Editing an antibody Fv against a molybdopterin synthase sulfur carrier subunit

The starting design was an antibody Fv of 230 residues, modelled against the sulfur carrier subunit of molybdopterin synthase from Verrucomicrobiota. All structures and binding effects described here were predicted by computation, and none was measured at the bench.

Target sequence: MKVRVELYSRLKEIVDASLLELSLPENATVKDLFEQLKARYPQMRDFEKSVLFGIGVEFVDRNHVLNDGDVVAIMPPVQGG

Starting design: VH: EVQLQQSGAELVRPGASVKLSCKASGYTFTGAYMHWVKQTPVHGLEWIGAINSGHLKTVYNQKFKGKATLTADISSTTAYMELRSLTSEDSAVYFCISWDWMYGLIYWGQGTTLTVSS VL: DIVMTQSPSSLAVSAGEKVTLSCKSSQSLQVSDVDLFALAWYQQKPGLSPTLLIYWASNRESGVPDRFTGSGSGTDFTLTITSVQAEDLAVYYCKQNLKRFTFGGGTKLEIK

Co-folded model of the target and the binder:
């Protein structure tokens, strides 16, 4: 299946893009998606414990099962004011 | 500066439909979510739904499915909400709001007052 | 749906007093396994649109006076105003944005 990834803030700099398309196995999770990103972009490991994921207008966790055509937002941690 | 300019007050009869508009300026409209919220004295603030101006996907509060239809016109940077089969329960102030993943619902339009009266 | 309950429904205080407004959610607003909570506070002055005060439970939006403090975690959140001023007359709403959006019923603050 294919999903799109929207990258925010410093994550755009690591990838040198704001949007990626990835191919994943059927029933892949957000965790599987992030593992593929970390394999391709090793600097993503610096955000392993702090990165947030969103689909539509909801935050999702790493166990969330992806569907074909999903757009997954990936965000670094919120910075205090 | 970000501005959301909503259409003017509406007075309509029960059973009719109305289409409210929200013109955006001061930020990149394409690819952003526009949200809509209903305000009444009885129920306070209720989220209706959102539309993405890039791929035009919509997300609705289940309560408003079948009542509200969200659309957007990228060329005019305008979002629309159509409310159908109006009743007195639809009388409210309706807001459009811009979305940001970090800040949530951050910039609110001025509101449009809808009055449904026989 | 995540239910948001605010208390009190209204209160009146003298200028200069400290107030504490409560917001409780029917389930934890923790985002994933990080120490972040998807809760915001809004101020709506009479006749105006709501404006964002606090995001992520405790971060003040730009231009918000430091007398406004958001705190709390899990299901229990508080907005504190440490020296109420006349211009703070408003209804205060909390809102979750973990799963879509649900608002609390609001707290009306009046200045005696």
């Amino acid at each position: 299946m294919k999903v799109r990834v929207e990258l925010y803030s410093r994550l755009k700099e690591i990838v040198d893009a704001s949007l990626l398309e990835l191919s994943l196995p059927e029933n892949a999770t957000v965790k599987d998606l992030f593992e593929q990103l970390k394999a391709r972009y090793p600097q993503m490991r610096d955000f392993e414990k702090s990165v947030l994921f969103g689909i539509g207008v909801e935050f999702v966790d790493r166990n969330h099962v992806l569907n074909d055509g999903d757009v997954v937002a990936i965000m670094p941690p919120v910075q205090g004011g | 500066e970000v501005q959301l300019q909503q259409s003017g007050a509406e007075l309509v009869r029960p059973g009719a439909s109305v289409k409210l508009s929200c013109k955006a300026s001061g930020y990149t409209f394409t690819g952003a979510y526009m949200h809509w919220v209903k305000q009444t004295p009885v129920h306070g603030l209720e989220w209706i739904g959102a539309i993405n101006s890039g791929h035009l996907k919509t997300v609705y509060n289940q309560k408003f499915k079948g009542k509200a239809t969200l659309t957007a016109d990228i060329s005019s940077t305008t979002a629309y909400m159509e409310l159908r089969s109006l009743t007195s329960e639809d009388s409210a102030v309706y807001f459009c709001i811009s979305w940001d993943w970090m800040y949530g619902l951050i910039y609110w339009g001025q509101g449009t007052t809808l009055t449904v009266s026989s | 749906d995540i239910v948001m309950t605010q208390s009190p429904s209204s209160l009146a205080v003298s200028a200069g007093e400290k107030v504490t407004l409560s917001c409780k959610s029917s389930q934890s607003l923790q985002v994933s396994d990080v120490d972040l909570f998807a809760l915001a506070w809004y101020q709506q002055k009479p006749g105006l649109s709501p404006t964002l005060l606090i995001y992520w439970a405790s971060n003040r939006e730009s231009g918000v006076p430091d007398r406004f403090t958001g705190s709390g975690s899990g299901t229990d959140f508080t907005l504190t105003i440490t020296s109420v001023q006349a211009e703070d007359l408003a209804v205060y709403y909390c809102k979750q944005n973990l799963k879509r959006f649900t608002f609390g019923g609001g707290t009306k603050l009046e200045i005696k």

Numbering runs sequentially along each chain. Antibody residues are marked heavy or light, and unmarked residues belong to the target.

The Fv sat over the target loop that runs from Ile55 to Asp61. Heavy Tyr33, His35, Trp47 and Val59, together with light Phe101, surrounded Val57. Heavy Trp101 lay across this loop and reached Tyr8, Ala73 and Met75 in the strands. Light Val31, Leu36 and Trp56 covered Leu52, Phe59 and Val78 between them, and light Arg100 formed a salt bridge with Glu58.

The first mutant, heavy M102W in CDR-H3, ranked higher than the starting design. The methionine had made no lasting contact, whereas the tryptophan rested against Pro77 and Val78. A broad, rigid ring probably covered this nonpolar stretch better than a flexible chain could. The edit was carried forward.

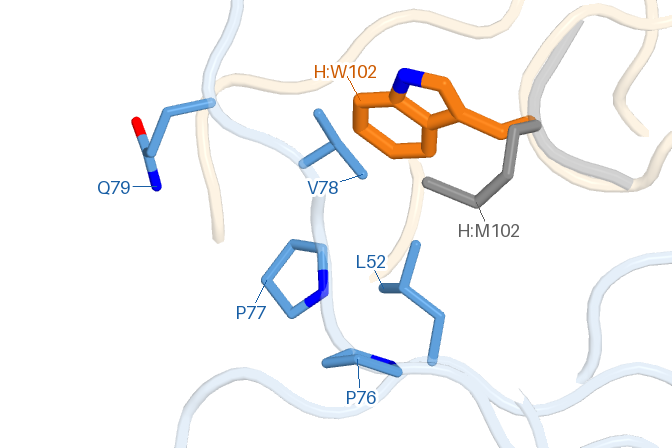
Heavy M102W near Pro77 and Val78, with the old side chain in gray, the new one in orange and target residues in blue. These views use one predicted model apiece and draw its polar contacts as dashes; only those that persist from model to model count as bonds in the text.

Light L98I, in CDR-L3, was predicted to be neutral and was not kept. The leucine had shared a backbone-to-backbone hydrogen bond with Phe59, while the isoleucine only grazed Glu58 and Phe59. New contacts from heavy Trp99 to Val57 and light Arg100 to Glu58 may have offset the loss.

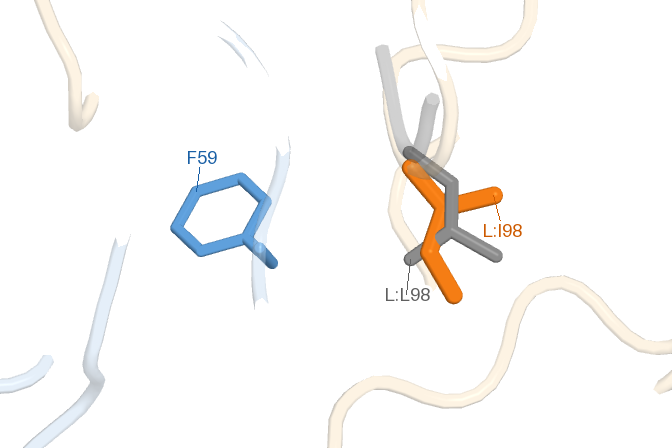
Light L98I beside Phe59.

Combining heavy Y33R in CDR-H1 with heavy A50L in CDR-H2 gave a mutant that ranked lower than the best design so far. The arginine kept the tyrosine's hydrogen bond to the Gly56 backbone and added a salt bridge with Glu6, but gave up the ring's packing against Gly56 and Val57. The leucine pressed against Val57, which the alanine had hardly reached. Lost aromatic packing or crowding could have been responsible, and both edits were dropped.

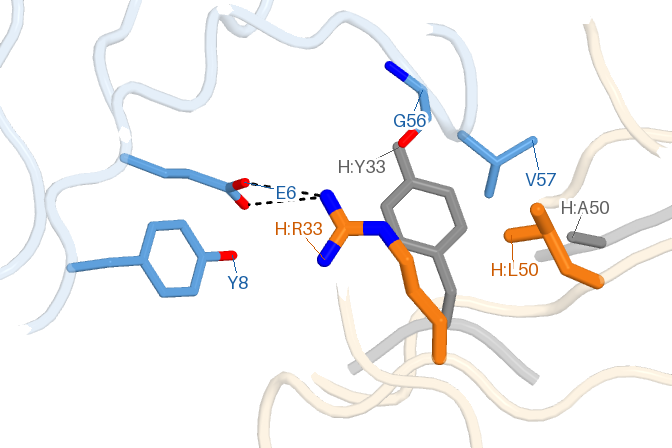
Heavy Y33R and A50L with Glu6, Tyr8, Gly56 and Val57.

Heavy H55F in CDR-H2, paired with heavy W102I, left the ranking about where it was. The phenylalanine extended the histidine's contact with Val71 to Arg4 and Glu6. The smaller isoleucine lost Pro77 and only brushed Val78. A gain at one site may have cancelled a loss at the other, and neither edit was retained.

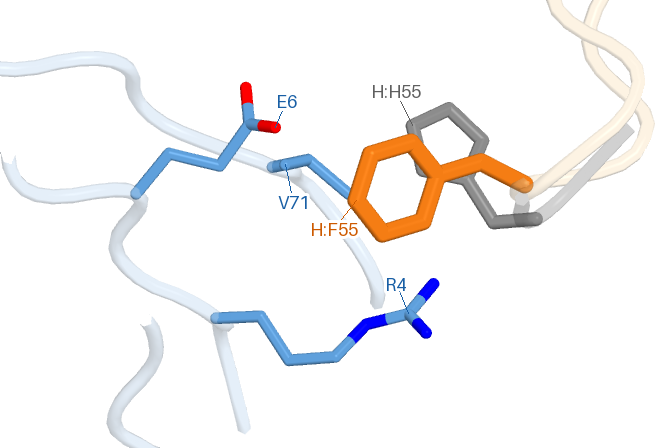
Heavy H55F against Arg4, Glu6 and Val71.

Light N59D, in CDR-L2, was also predicted to be neutral. Although the asparagine had hydrogen-bonded to the Gly81 backbone in the starting model, neither it nor the aspartate held a stable contact here. The new charge apparently had no partner, and the asparagine stayed.

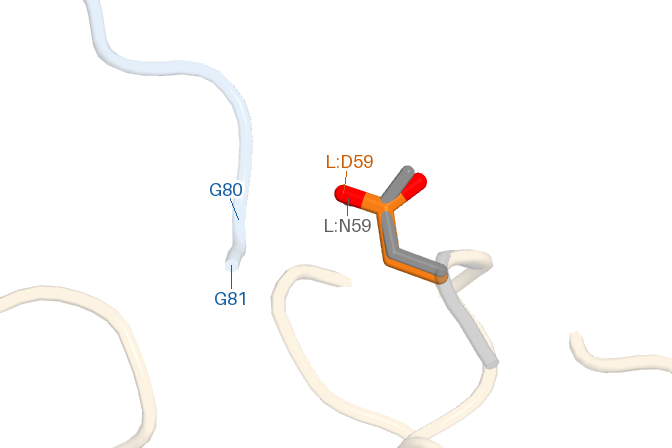
Light N59D near Gly80 and Gly81.

Light F101Y, in CDR-L3, was predicted to be beneficial. The phenylalanine had simply leaned on Val57, whereas the tyrosine hydrogen-bonded to its backbone. The added hydroxyl probably satisfied a polar backbone group while keeping an aromatic ring at the site. Heavy Trp99 also met Val57, and heavy Trp102 traded Pro77 for Tyr8 and Met75. This mutant became the best design so far.

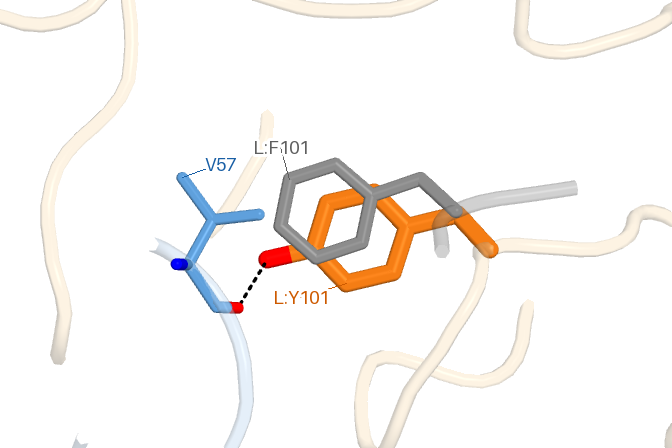
Light F101Y beside Val57.

With light N97G, in CDR-L3, the ranking hardly moved. Asparagine and glycine both made only glancing contact with Phe59, suggesting that the side chain contributed little. The edit was set aside.

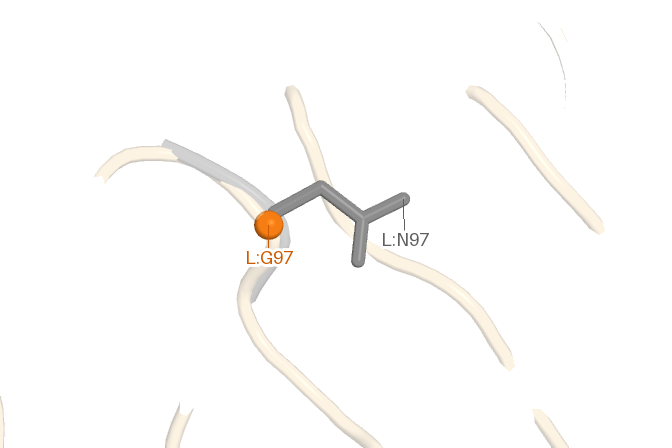
Light N97G, with no target residue close enough to be drawn.

The mutant carrying heavy Y33D and light Y101I ranked lower. The short, charged aspartate scarcely reached Gly56, where the tyrosine had covered both Gly56 and Val57. The isoleucine lost the hydrogen bond to Val57 and made no lasting contact. Heavy Val59 and Trp99 also came away from Val57. Removing two rings probably loosened its enclosure, despite a salt bridge gained between light Arg100 and Glu58. Both tyrosines were kept.

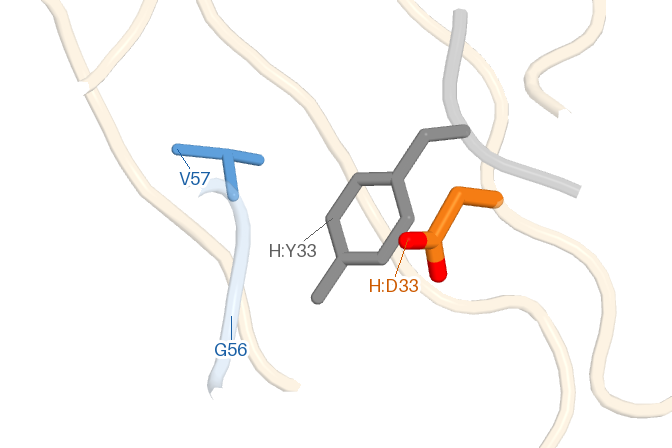
Heavy Y33D near Gly56 and Val57.

Light Y101L, made alone, was predicted to be deleterious and was discarded. The leucine touched Val57 but had no hydroxyl to bond with its backbone, and the contacts that heavy Trp99 and Trp102 had gained with the tyrosine disappeared. Together with the phenylalanine result, this suggested that nonpolar contact alone served this position less well than a ring with a hydroxyl.

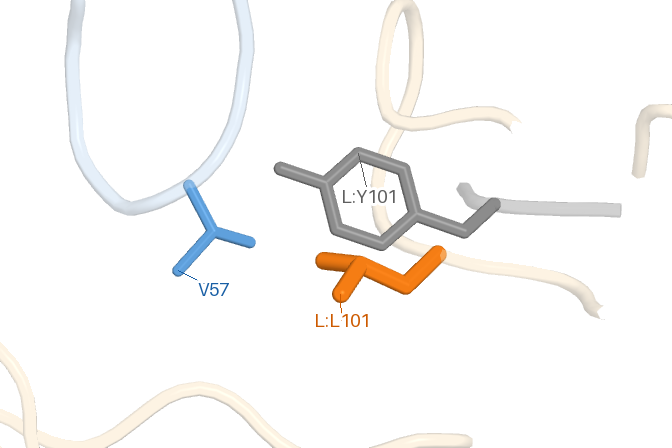
Light Y101L beside Val57.

Light S32A, in CDR-L1, made no appreciable difference to the ranking. A faint contact with Val60 gave way to an equally faint one with Leu52, so the serine hydroxyl seemed dispensable. The edit was not carried forward.

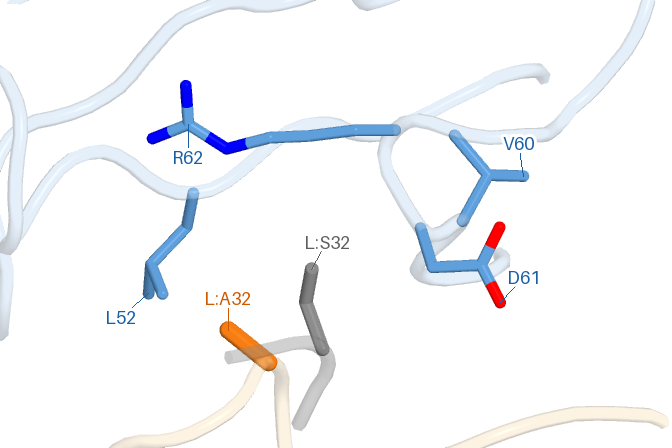
Light S32A near Leu52, Val60, Asp61 and Arg62.

Heavy K57N in CDR-H2 and light D33R in CDR-L1 were together predicted to be neutral. The asparagine lost the lysine's marginal contact with Gly69. Unlike the aspartate, the arginine reached the target and formed a salt bridge with Glu48, but it also lay against the positively charged Arg62. Attraction and repulsion may have balanced, and neither edit was kept.

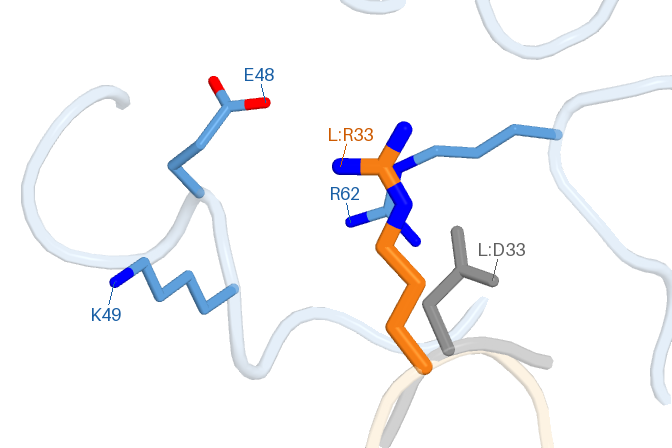
Light D33R among Glu48, Lys49 and Arg62.

Light S32G ranked level with the best design so far and was not adopted. The glycine gave up the serine's slight touch on Val60. As with alanine, little seemed to depend on this side chain.

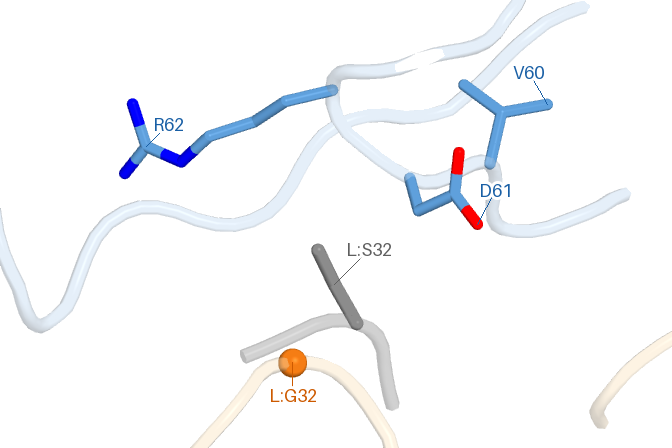
Light S32G near Val60, Asp61 and Arg62.

Light N97F ranked lower. The phenylalanine settled against Phe59, which the asparagine had only skimmed, but heavy Val59 lost its contact with Val57. Since glycine had been tolerated here, the bulky ring may have displaced its neighbours, although the contacts did not establish this. The asparagine was retained.

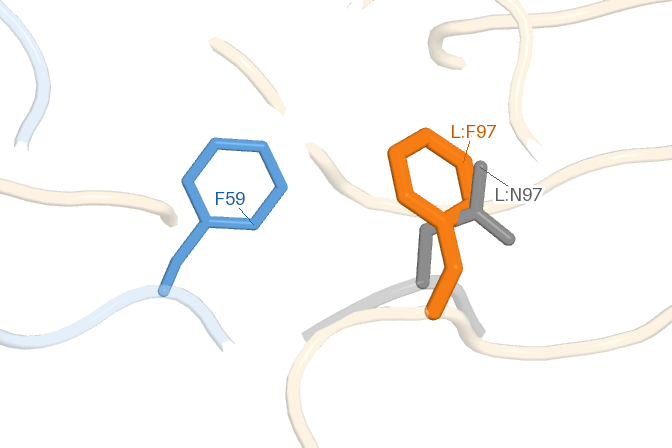
Light N97F beside Phe59.

Heavy H55L together with light V34S, in CDR-L1, was predicted to be beneficial. The histidine had no stable contact in the best design so far, whereas the leucine lay against Glu6, Leu19 and Val71 and made a backbone hydrogen bond to Arg4. Heavy Lys57 also bonded to the Gly69 backbone. The serine gave up the valine's contact with Ser50 and just brushed Leu52. A nonpolar side chain plausibly suited the strand surface around Leu19 and Val71, but neither edit was tested alone. Both were carried forward.

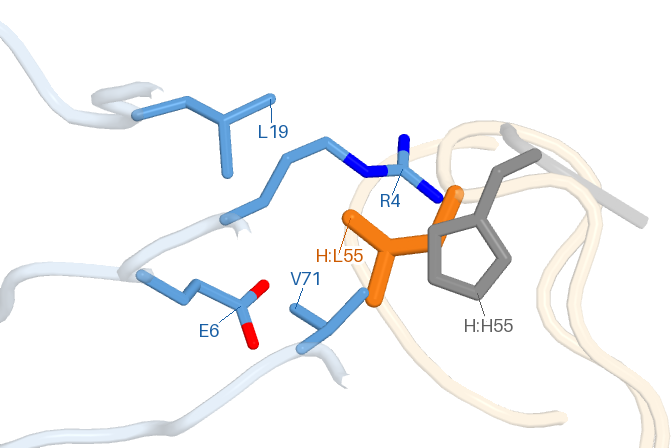
Heavy H55L against Arg4, Glu6, Leu19 and Val71, with the old binder laid onto the new pose.

Heavy Y33M was predicted to be deleterious and was dropped. The methionine kept contact with Val57 but not Gly56. Heavy Val59 and Trp99 also lost Val57, and light Tyr101 lost its hydrogen bond. This single edit suggested that the tyrosine ring, lying over a glycine, helped hold the surrounding residues in place, in keeping with the arginine and aspartate mutants.

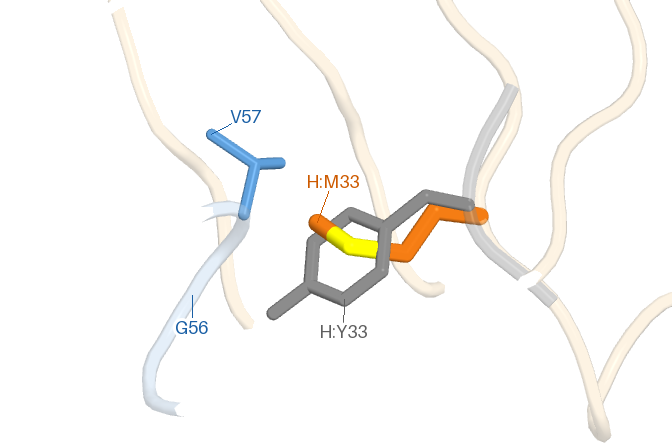
Heavy Y33M near Gly56 and Val57.

The best design overall carried heavy H55L and M102W with light V34S and F101Y. It ranked far higher than the starting design, and its interface was predicted with confidence.

Final design: VH: EVQLQQSGAELVRPGASVKLSCKASGYTFTGAYMHWVKQTPVHGLEWIGAINSGLLKTVYNQKFKGKATLTADISSTTAYMELRSLTSEDSAVYFCISWDWWYGLIYWGQGTTLTVSS VL: DIVMTQSPSSLAVSAGEKVTLSCKSSQSLQVSDSDLFALAWYQQKPGLSPTLLIYWASNRESGVPDRFTGSGSGTDFTLTITSVQAEDLAVYYCKQNLKRYTFGGGTKLEIK

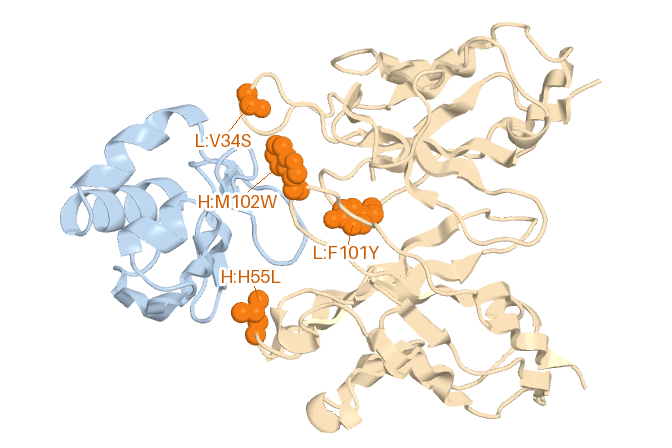
The final complex, with the target in pale blue, the binder in pale orange and the side chains that differ from the start as orange spheres.

The predictions favored a binder that enclosed Val57, using heavy Tyr33, His35, Trp47, Val59 and Trp99 and light Tyr101. Tyrosine was preferred at heavy 33 for its apparent packing role, and at light 101, where it bonded to the target backbone. Heavy Trp101, never varied, spanned the loop and adjacent strands, while light Leu98 and Arg100 made backbone hydrogen bonds with Phe59 and Glu58. Beyond this centre, the predictions favored tryptophan over methionine at heavy 102, near Val78. They also favored leucine at heavy 55, against Leu19 and Val71, though only in company with serine at light 34.

The changes to avoid were replacing either tyrosine with an aliphatic or charged residue and placing a bulky ring at light 97. The edits tried at light 32 and 59 made little difference, and no mutant that introduced a salt bridge ranked higher. In these models, the target rewarded close aromatic and nonpolar packing supported by hydrogen bonds to its backbone.